# Designing a minibinder for a DUF3060 domain-containing protein

How does a helix grip a surface that offers few large side chains? This site, on a DUF3060 domain-containing protein from a Deltaproteobacteria bacterium, is rich in glycine and alanine, with scattered larger residues. A binder has to fit closely against it while satisfying the polar backbone groups it covers.

Target sequence: MRKLVIGCALALTPALASADKTFTGTKEGAWDCAKEPTVHIMRGDGSYTFKGACKTISIQGGENKLTIESVDMLSITGGNNVVNVGTVDAIKIIGAGNQVTWKKAKSGDRPKTSAIGADNRFDQAK

Starting binder, 75 residues: GITIKELVKKFNKVLDKLPGNIQLRQHFTEQLSKILEKNKEEVSKEEVLEEFKELLKKKGYPEEYEIFKEIMEED

Co-folded model of the target and the binder:
């Protein structure tokens, strides 16, 4: 029997003292990080826009499309995610076929990058 | 064996079928990260299945392991 699907979600929701923003059911959305700068995307095939200065945006899924104005840490686990980000400090990828296009580093000439897996790309936009 | 790209594709499918259980997704993600950090071009399906079987059954997710197994065994 599936014991924990609803129960685990309910248990986690009341326990968070500072509720991170989580996208699980919503396929498309926009978020102003001034409301909550820590964001988790826990689904695939989503399309999201983030305004303001985010601290963390994490993706645990695949085939998501994100547009981000600014984020300190972008973390991707999964495959074939496409991210366009304005300003970013660090990018971590675990997976395959992910593409991150960035405009500016928060410090220095390039964001800090780490990629584990295959065919992950980091490109600077103009 | 399967390639890293194929493993991640199957992982995406699994995440799409799993319930929105944050703890379960974290377990999947952490285990996938460990597998990928070994820097293999290919991995054994049997080894991946065994590692996830131990994790998921011990944590109380045997039905979710069967979903994972079915997806991993697809051609």
């Amino acid at each position: 029997m599936r014991k924990l699907v609803i129960g685990c979600a309910l248990a986690l929701t009341p326990a968070l003292a500072s509720a991170d923003k989580t996208f699980t059911g919503t396929k498309e959305g926009a978020w102003d990080c001034a409301k909550e700068p820590t964001v988790h995307i826990m689904r695939g095939d989503g399309s999201y826009t983030f305004k303001g200065a985010c601290k963390t945006i994490s993706i645990q899924g695949g085939e998501n499309k994100l547009t981000i104005e600014s984020v300190d840490m972008l973390s991707i686990t999964g495959g074939n995610n496409v991210v366009n980000v304005g300003t970013v400090d660090a990018i971590k990828i675990i997976g395959a076929g992910n593409q991150v296009t960035w405009k500016k580093a928060k410090s220095g000439d390039r964001p800090k990058t780490s990629a584990i897996g295959a065919d992950n790309r980091f490109d600077q936009a103009k | 064996g399967i390639t890293i790209k194929e493993l991640v594709k199957k992982f995406n499918k699994v995440l799409d079928k799993l319930p929105g259980n944050i703890q379960l997704r974290q377990h999947f993600t952490e285990q996938l990260s460990k597998i990928l950090e070994k820097n293999k071009e290919e991995v054994s399906k049997e080894e991946v299945l065994e590692e996830f079987k131990e994790l998921l059954k011990k944590k109380g997710y045997p039905e979710e392991y069967e979903i994972f197994k079915e997806i991993m065994e697809e051609d």

All structures and binding effects described here come from computation rather than experiment. The binder meets the target through helices 1 and 2. Each step makes a substitution in the best design so far, called the reference, which at first is the starting binder.

## Step 1: L36W

Q: Binder L36, in helix 2, rests against target I94 and G95. What happens with tryptophan there?

A: The substitution is predicted to impair binding and is dropped. No reliable bound arrangement emerges, probably because the indole is too bulky for this space.

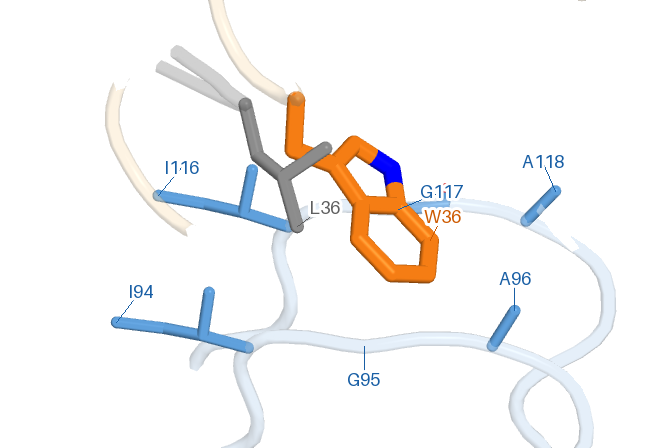
L36W near target I94, G95 and I116, with the old side chain gray, the new one orange and target residues blue. The close-ups each come from a single predicted structure, whose polar contacts are dashed; the discussion ignores those that don't recur across predictions.

## Step 2: S33F

Q: Binder S33, in helix 2, lies against target I94. How does phenylalanine compare?

A: S33F is expected to reduce affinity, so serine stays. The variant cannot be placed with confidence. A ring could suit isoleucine chemically, but there may be no room for one.

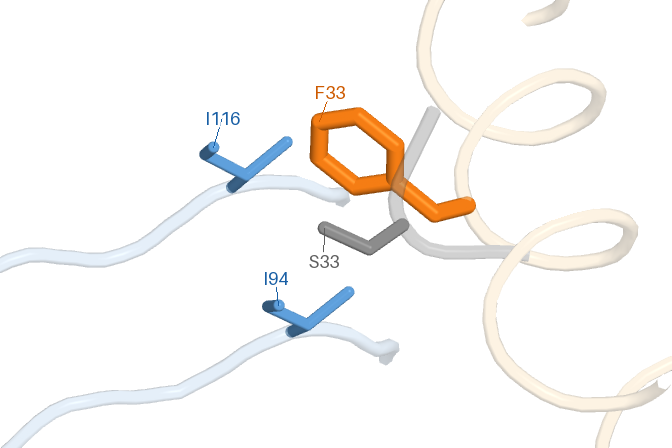
S33F with target I94 and I116.

## Step 3: E64D

Q: Binder E64, in helix 4, has no stable contact with the target. What does shortening it to aspartate do?

A: Predicted binding is essentially unchanged, and the reference stands. D64 keeps the negative charge and likewise finds no lasting partner.

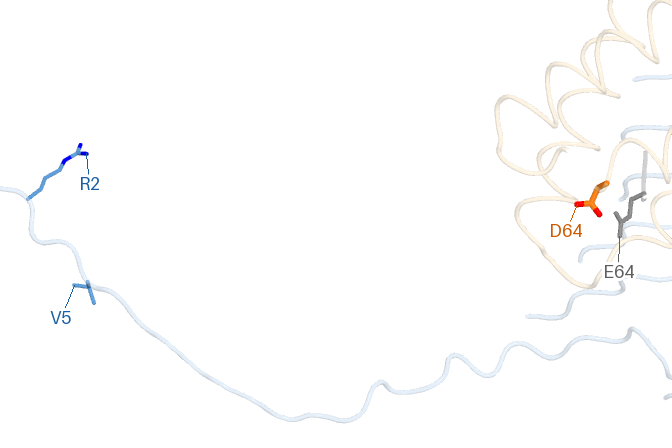
E64D with target R2 and V5.

## Step 4: E63M

Q: Binder E63, also in helix 4, forms no persistent target contact. What follows from swapping its charge for nonpolar methionine?

A: Expected affinity stays about level, and E63 is retained. M63 does not engage the target, so its hydrophobicity probably goes unused.

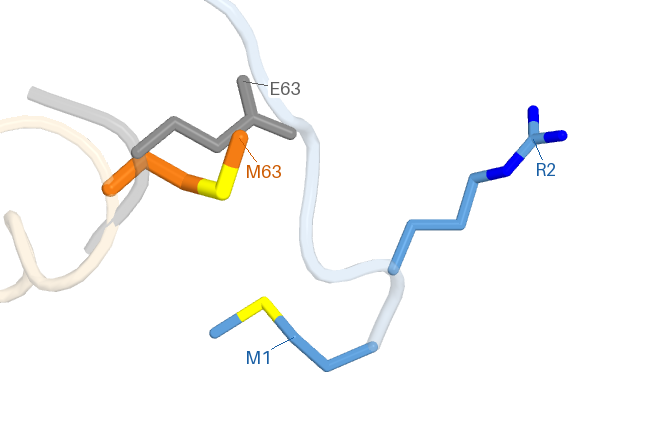
E63M with target M1 and R2.

## Step 5: E64I

Q: Binder E64, with no regular partner on the target, becomes branched, nonpolar isoleucine. What is the effect?

A: No real change in binding is predicted, and the reference remains. I64 gains no stable contact, and the lost charge appears unimportant.

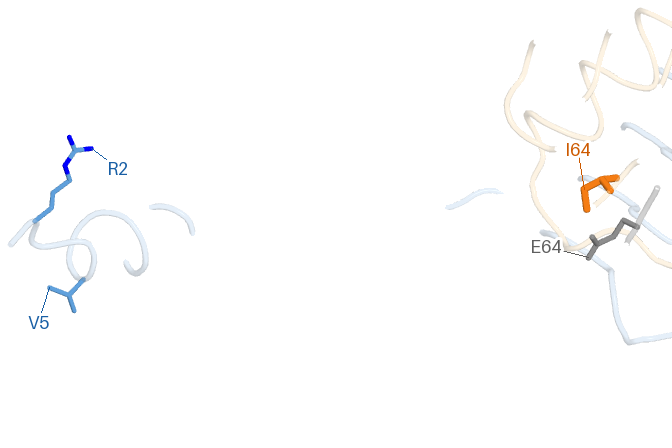
E64I with target R2 and V5.

## Step 6: Y61I

Q: Binder Y61 sits in a loop, without sustained target contact. How does isoleucine fare in its place?

A: The two are expected to bind similarly, so tyrosine stays. I61 also remains off the interface, which suggests the ring is dispensable for binding.

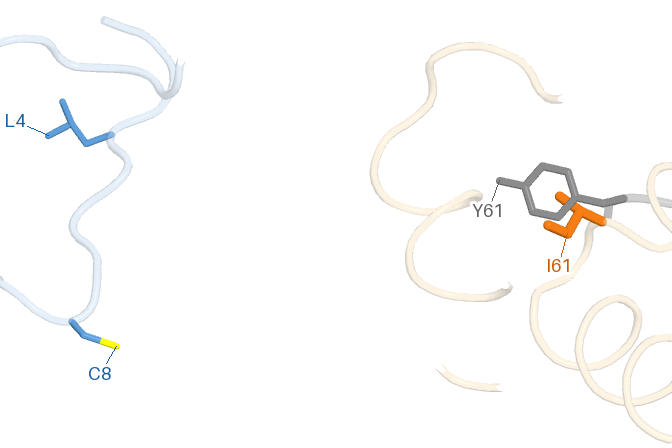
Y61I with target L4 and C8.

## Step 7: I4N

Q: Binder I4, in helix 1, only grazes target G117 and A118. What does polar asparagine do there?

A: It is expected to reduce affinity and is discarded. The binding geometry becomes uncertain, which so light a contact does not readily explain. Isoleucine may help support the binder's own fold.

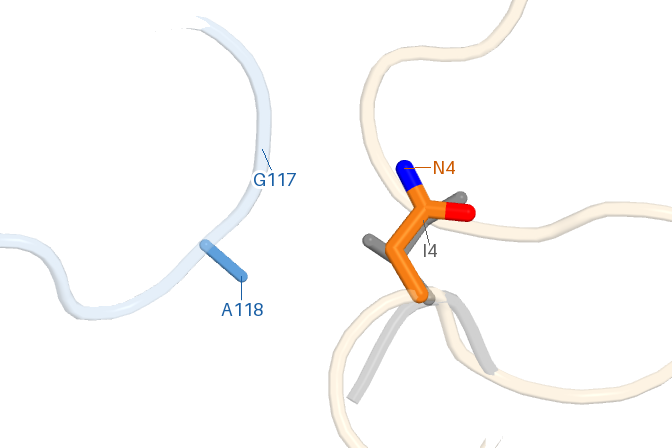
I4N with target G117 and A118.

## Step 8: V8W

Q: Binder V8, in helix 1, nestles against target G78, G95 and A96. What results from a change to tryptophan?

A: V8W is predicted to impair binding, and valine is kept. No dependable complex is obtained. These small target residues let the helix come close, and an indole would probably push it away.

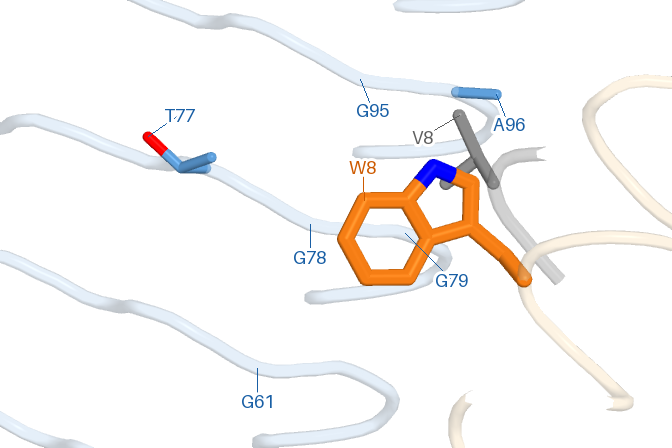
V8W with target G78, G95, A96 and their neighbors.

## Step 9: E64S

Q: Binder E64, lacking any durable target contact, is now replaced by small, polar serine. What changes?

A: Predicted affinity holds about steady, leaving the reference in place. S64 has no consistent partner either. Three chemically different replacements behave alike, suggesting a tolerant position.

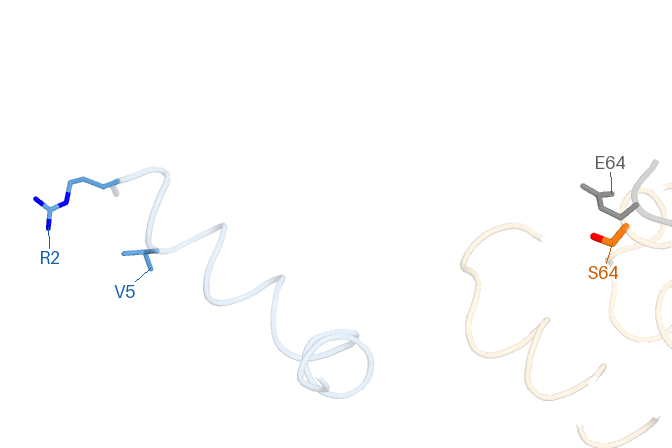
E64S with target R2 and V5.

## Step 10: E63F

Q: Binder E63 has no firm hold on the target. How does aromatic phenylalanine compare?

A: Binding is predicted to be much the same, and the substitution is set aside. Like methionine, F63 settles on no target surface, so it presumably has nothing to contribute.

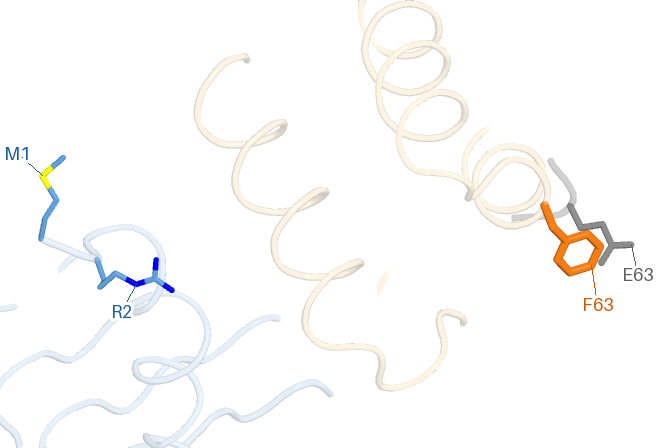
E63F with target M1 and R2.

## Step 11: T29N

Q: Binder T29, in helix 2, sits against target T77. What happens when it becomes asparagine?

A: The change is expected to reduce affinity, so threonine remains. The variant has no trustworthy placement. Both residues can hydrogen bond, but threonine's compact shape and methyl group may fit T77 better than an amide does.

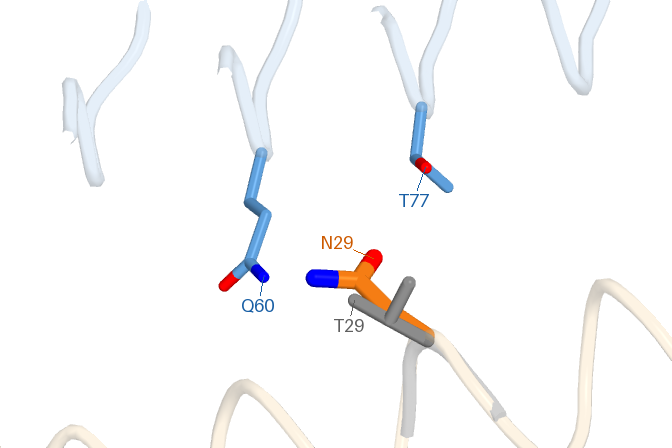
T29N, laid onto the earlier design's pose, with target Q60 and T77.

## Step 12: P19L

Q: Binder P19, in the loop between helices 1 and 2, makes no lasting target contact. What does leucine do here?

A: P19L is predicted to leave binding about where it was and is not carried forward. L19 forms no stable contact itself. Elsewhere, binder I4 settles against target A118, apparently to little effect.

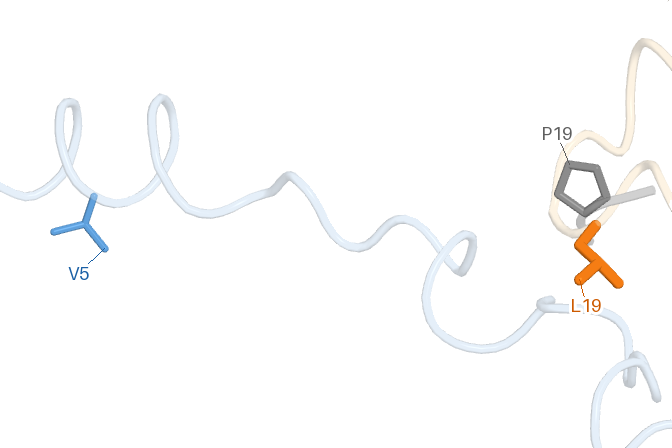
P19L with target V5.

## Step 13: L36S

Q: Binder L36, which covers target I94 and G95, is shortened to serine. What is the result?

A: Serine is predicted to impair binding and is rejected. The bound position is no longer well defined, plausibly because nonpolar contact is lost. Together with L36W, this suggests limits on size in both directions.

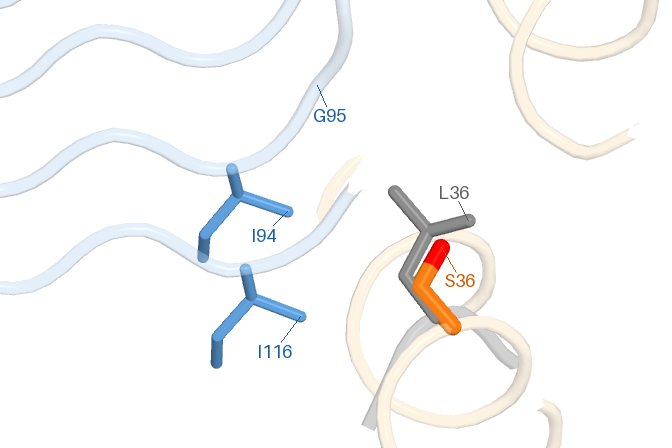
L36S, laid onto the earlier design's pose, with target I94, G95 and I116.

## Step 14: K5N

Q: Binder K5, in helix 1, lies against target D119 and forms a salt bridge with it. How does neutral asparagine fare?

A: Little difference in affinity is expected, and lysine stays. N5 hydrogen bonds to D119, so a neutral donor seems able to stand in for the charge pair.

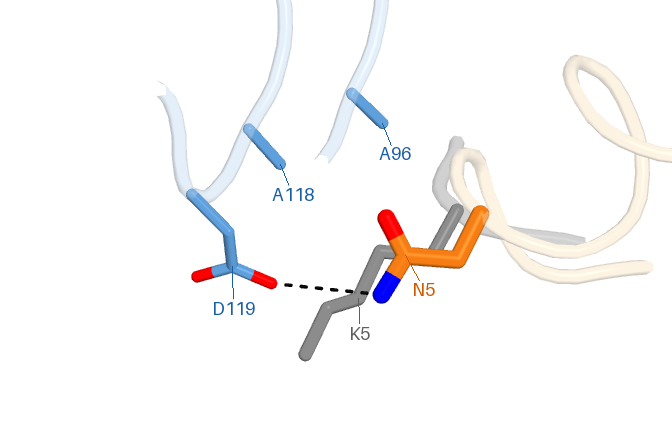
K5N with target A96, A118 and D119.

## Step 15: Y61F

Q: Binder Y61, the loop residue with no regular target contact, loses its hydroxyl to become phenylalanine. What follows?

A: The predicted effect on binding is negligible, so the reference is unchanged. F61 stays unengaged, as isoleucine did, and the hydroxyl seems to matter little.

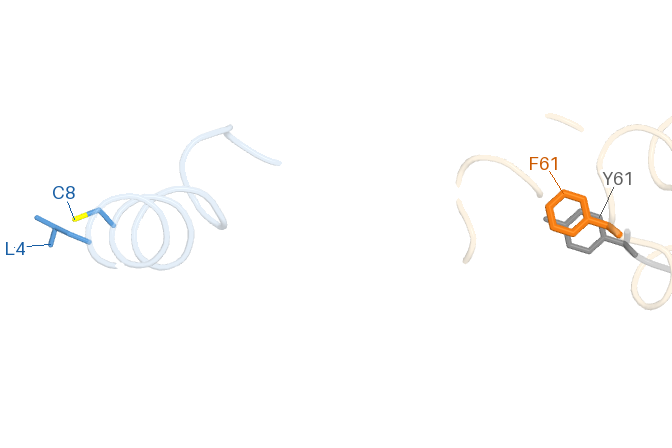
Y61F with target L4 and C8.

## Step 16: L36I

Q: Binder L36, against target I94 and G95, becomes its isomer isoleucine. How do the two compare?

A: Their expected affinities are comparable, and leucine is retained. I36 leans on target I116 instead. The three variants together suggest that this position needs a medium-sized hydrophobic side chain, with some freedom in branching.

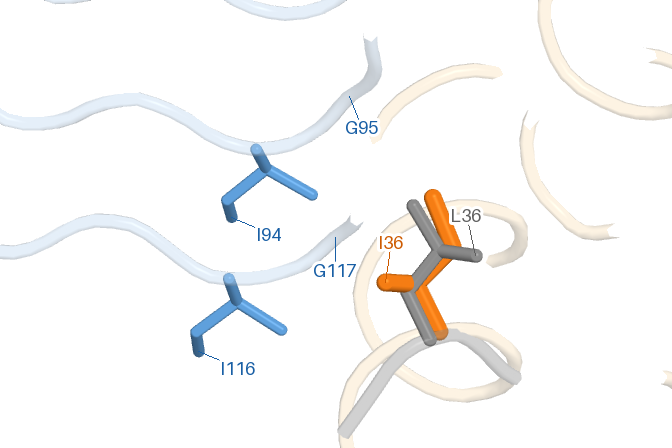
L36I with target I94, G95, I116 and G117.

## Step 17: L15F

Q: Binder L15, in helix 1, just brushes target Q60 and G61. What happens with phenylalanine?

A: L15F is expected to enhance affinity greatly, and the variant becomes the reference. F15 presses against target Q60, G61 and T77. Its flat ring probably fills space that leucine leaves open over the glycine, adding close nonpolar contact.

Helix 2 adjusts too. Binder I22 gains contact with target H40, while binder T29 and the backbone of binder R25 form hydrogen bonds to target Q60. R25 loses its hydrogen bond to the backbone of target M42. The predicted gain may reflect this reseating as well as the ring itself.

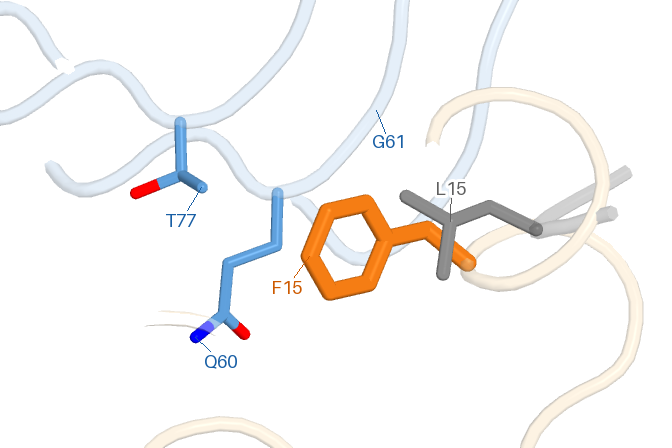
L15F with target Q60, G61 and T77.

## Step 18: G20P

Q: Binder G20, in the loop before helix 2, lightly touches target M42. With F15 in place, what does proline do?

A: G20P is predicted to improve binding, and the design with L15F+G20P becomes the reference. P20 only skims target T24 and M42, and the hydrogen bond from the binder's R25 backbone to target Q60 disappears. The contacts hardly explain the gain. Proline restricts backbone motion, so it may hold the loop in a shape suited to binding.

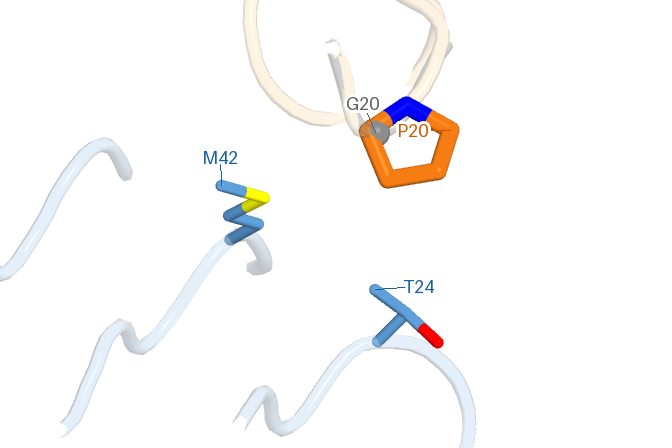
G20P with target T24 and M42.

## Step 19: K58E

Q: Binder K58, in helix 3, makes no sustained target contact. What does reversing its charge do?

A: Predicted binding scarcely moves, and K58 is kept. E58 is also away from the target, probably too far for its charge to matter.

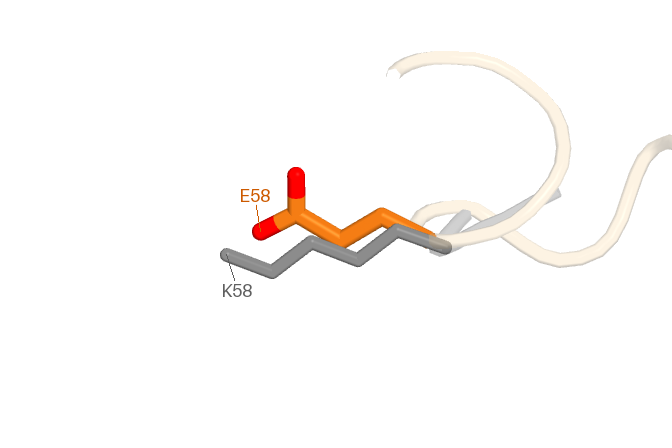
K58E, with no target residue close enough to be drawn.

## The final design

The best design overall carries L15F+G20P. It is predicted to bind far better than the starting binder, with a confidently modelled interface.

Final sequence: GITIKELVKKFNKVFDKLPPNIQLRQHFTEQLSKILEKNKEEVSKEEVLEEFKELLKKKGYPEEYEIFKEIMEED

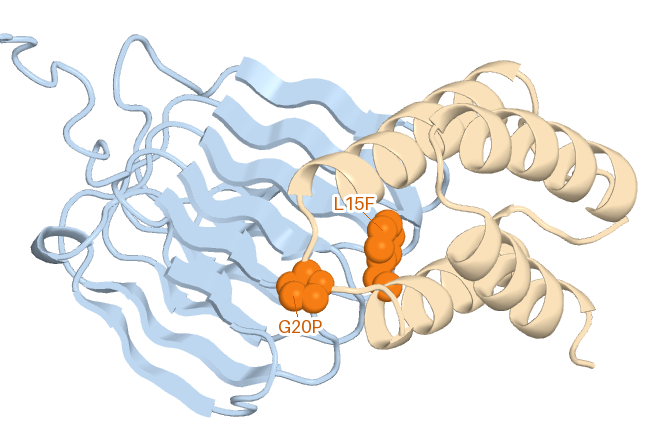
The final complex, with the target pale blue, the binder pale orange and the side chains that differ from the start as orange spheres.

## What this target wants from a binder

Along binder helix 1, the predictions favor side chains sized to the glycine-rich surface: compact V8 over target G78, G95 and A96, and aromatic F15 over target Q60, G61 and T77. Position 5 accepts lysine or asparagine as a partner for target D119. Binder N12 and D16 hydrogen bond to the backbones of target G79 and G44 respectively, although neither is tested by substitution.

Along binder helix 2, the predictions favor T29, which touches and hydrogen bonds to target T77, small S33 beside target I94, and a medium hydrophobic residue at 36. In the final model, L36 meets target I94, I116 and G117. The remaining contacts are untested: binder I22 on target H40 and M42, R25 on target M42 and Q60, L32 on target I94, and E37 on target I116. In the preceding binder loop, proline is favored over glycine at 20.

The substitutions tried at binder positions 19, 58, 61, 63 and 64 make little predicted difference. The predictions argue against large rings at 8, 33 and 36, and against the polar replacements I4N, T29N and L36S. Added bulk appears to help where a side chain falls short of the target, as at 15, and to hurt where the fit is already close.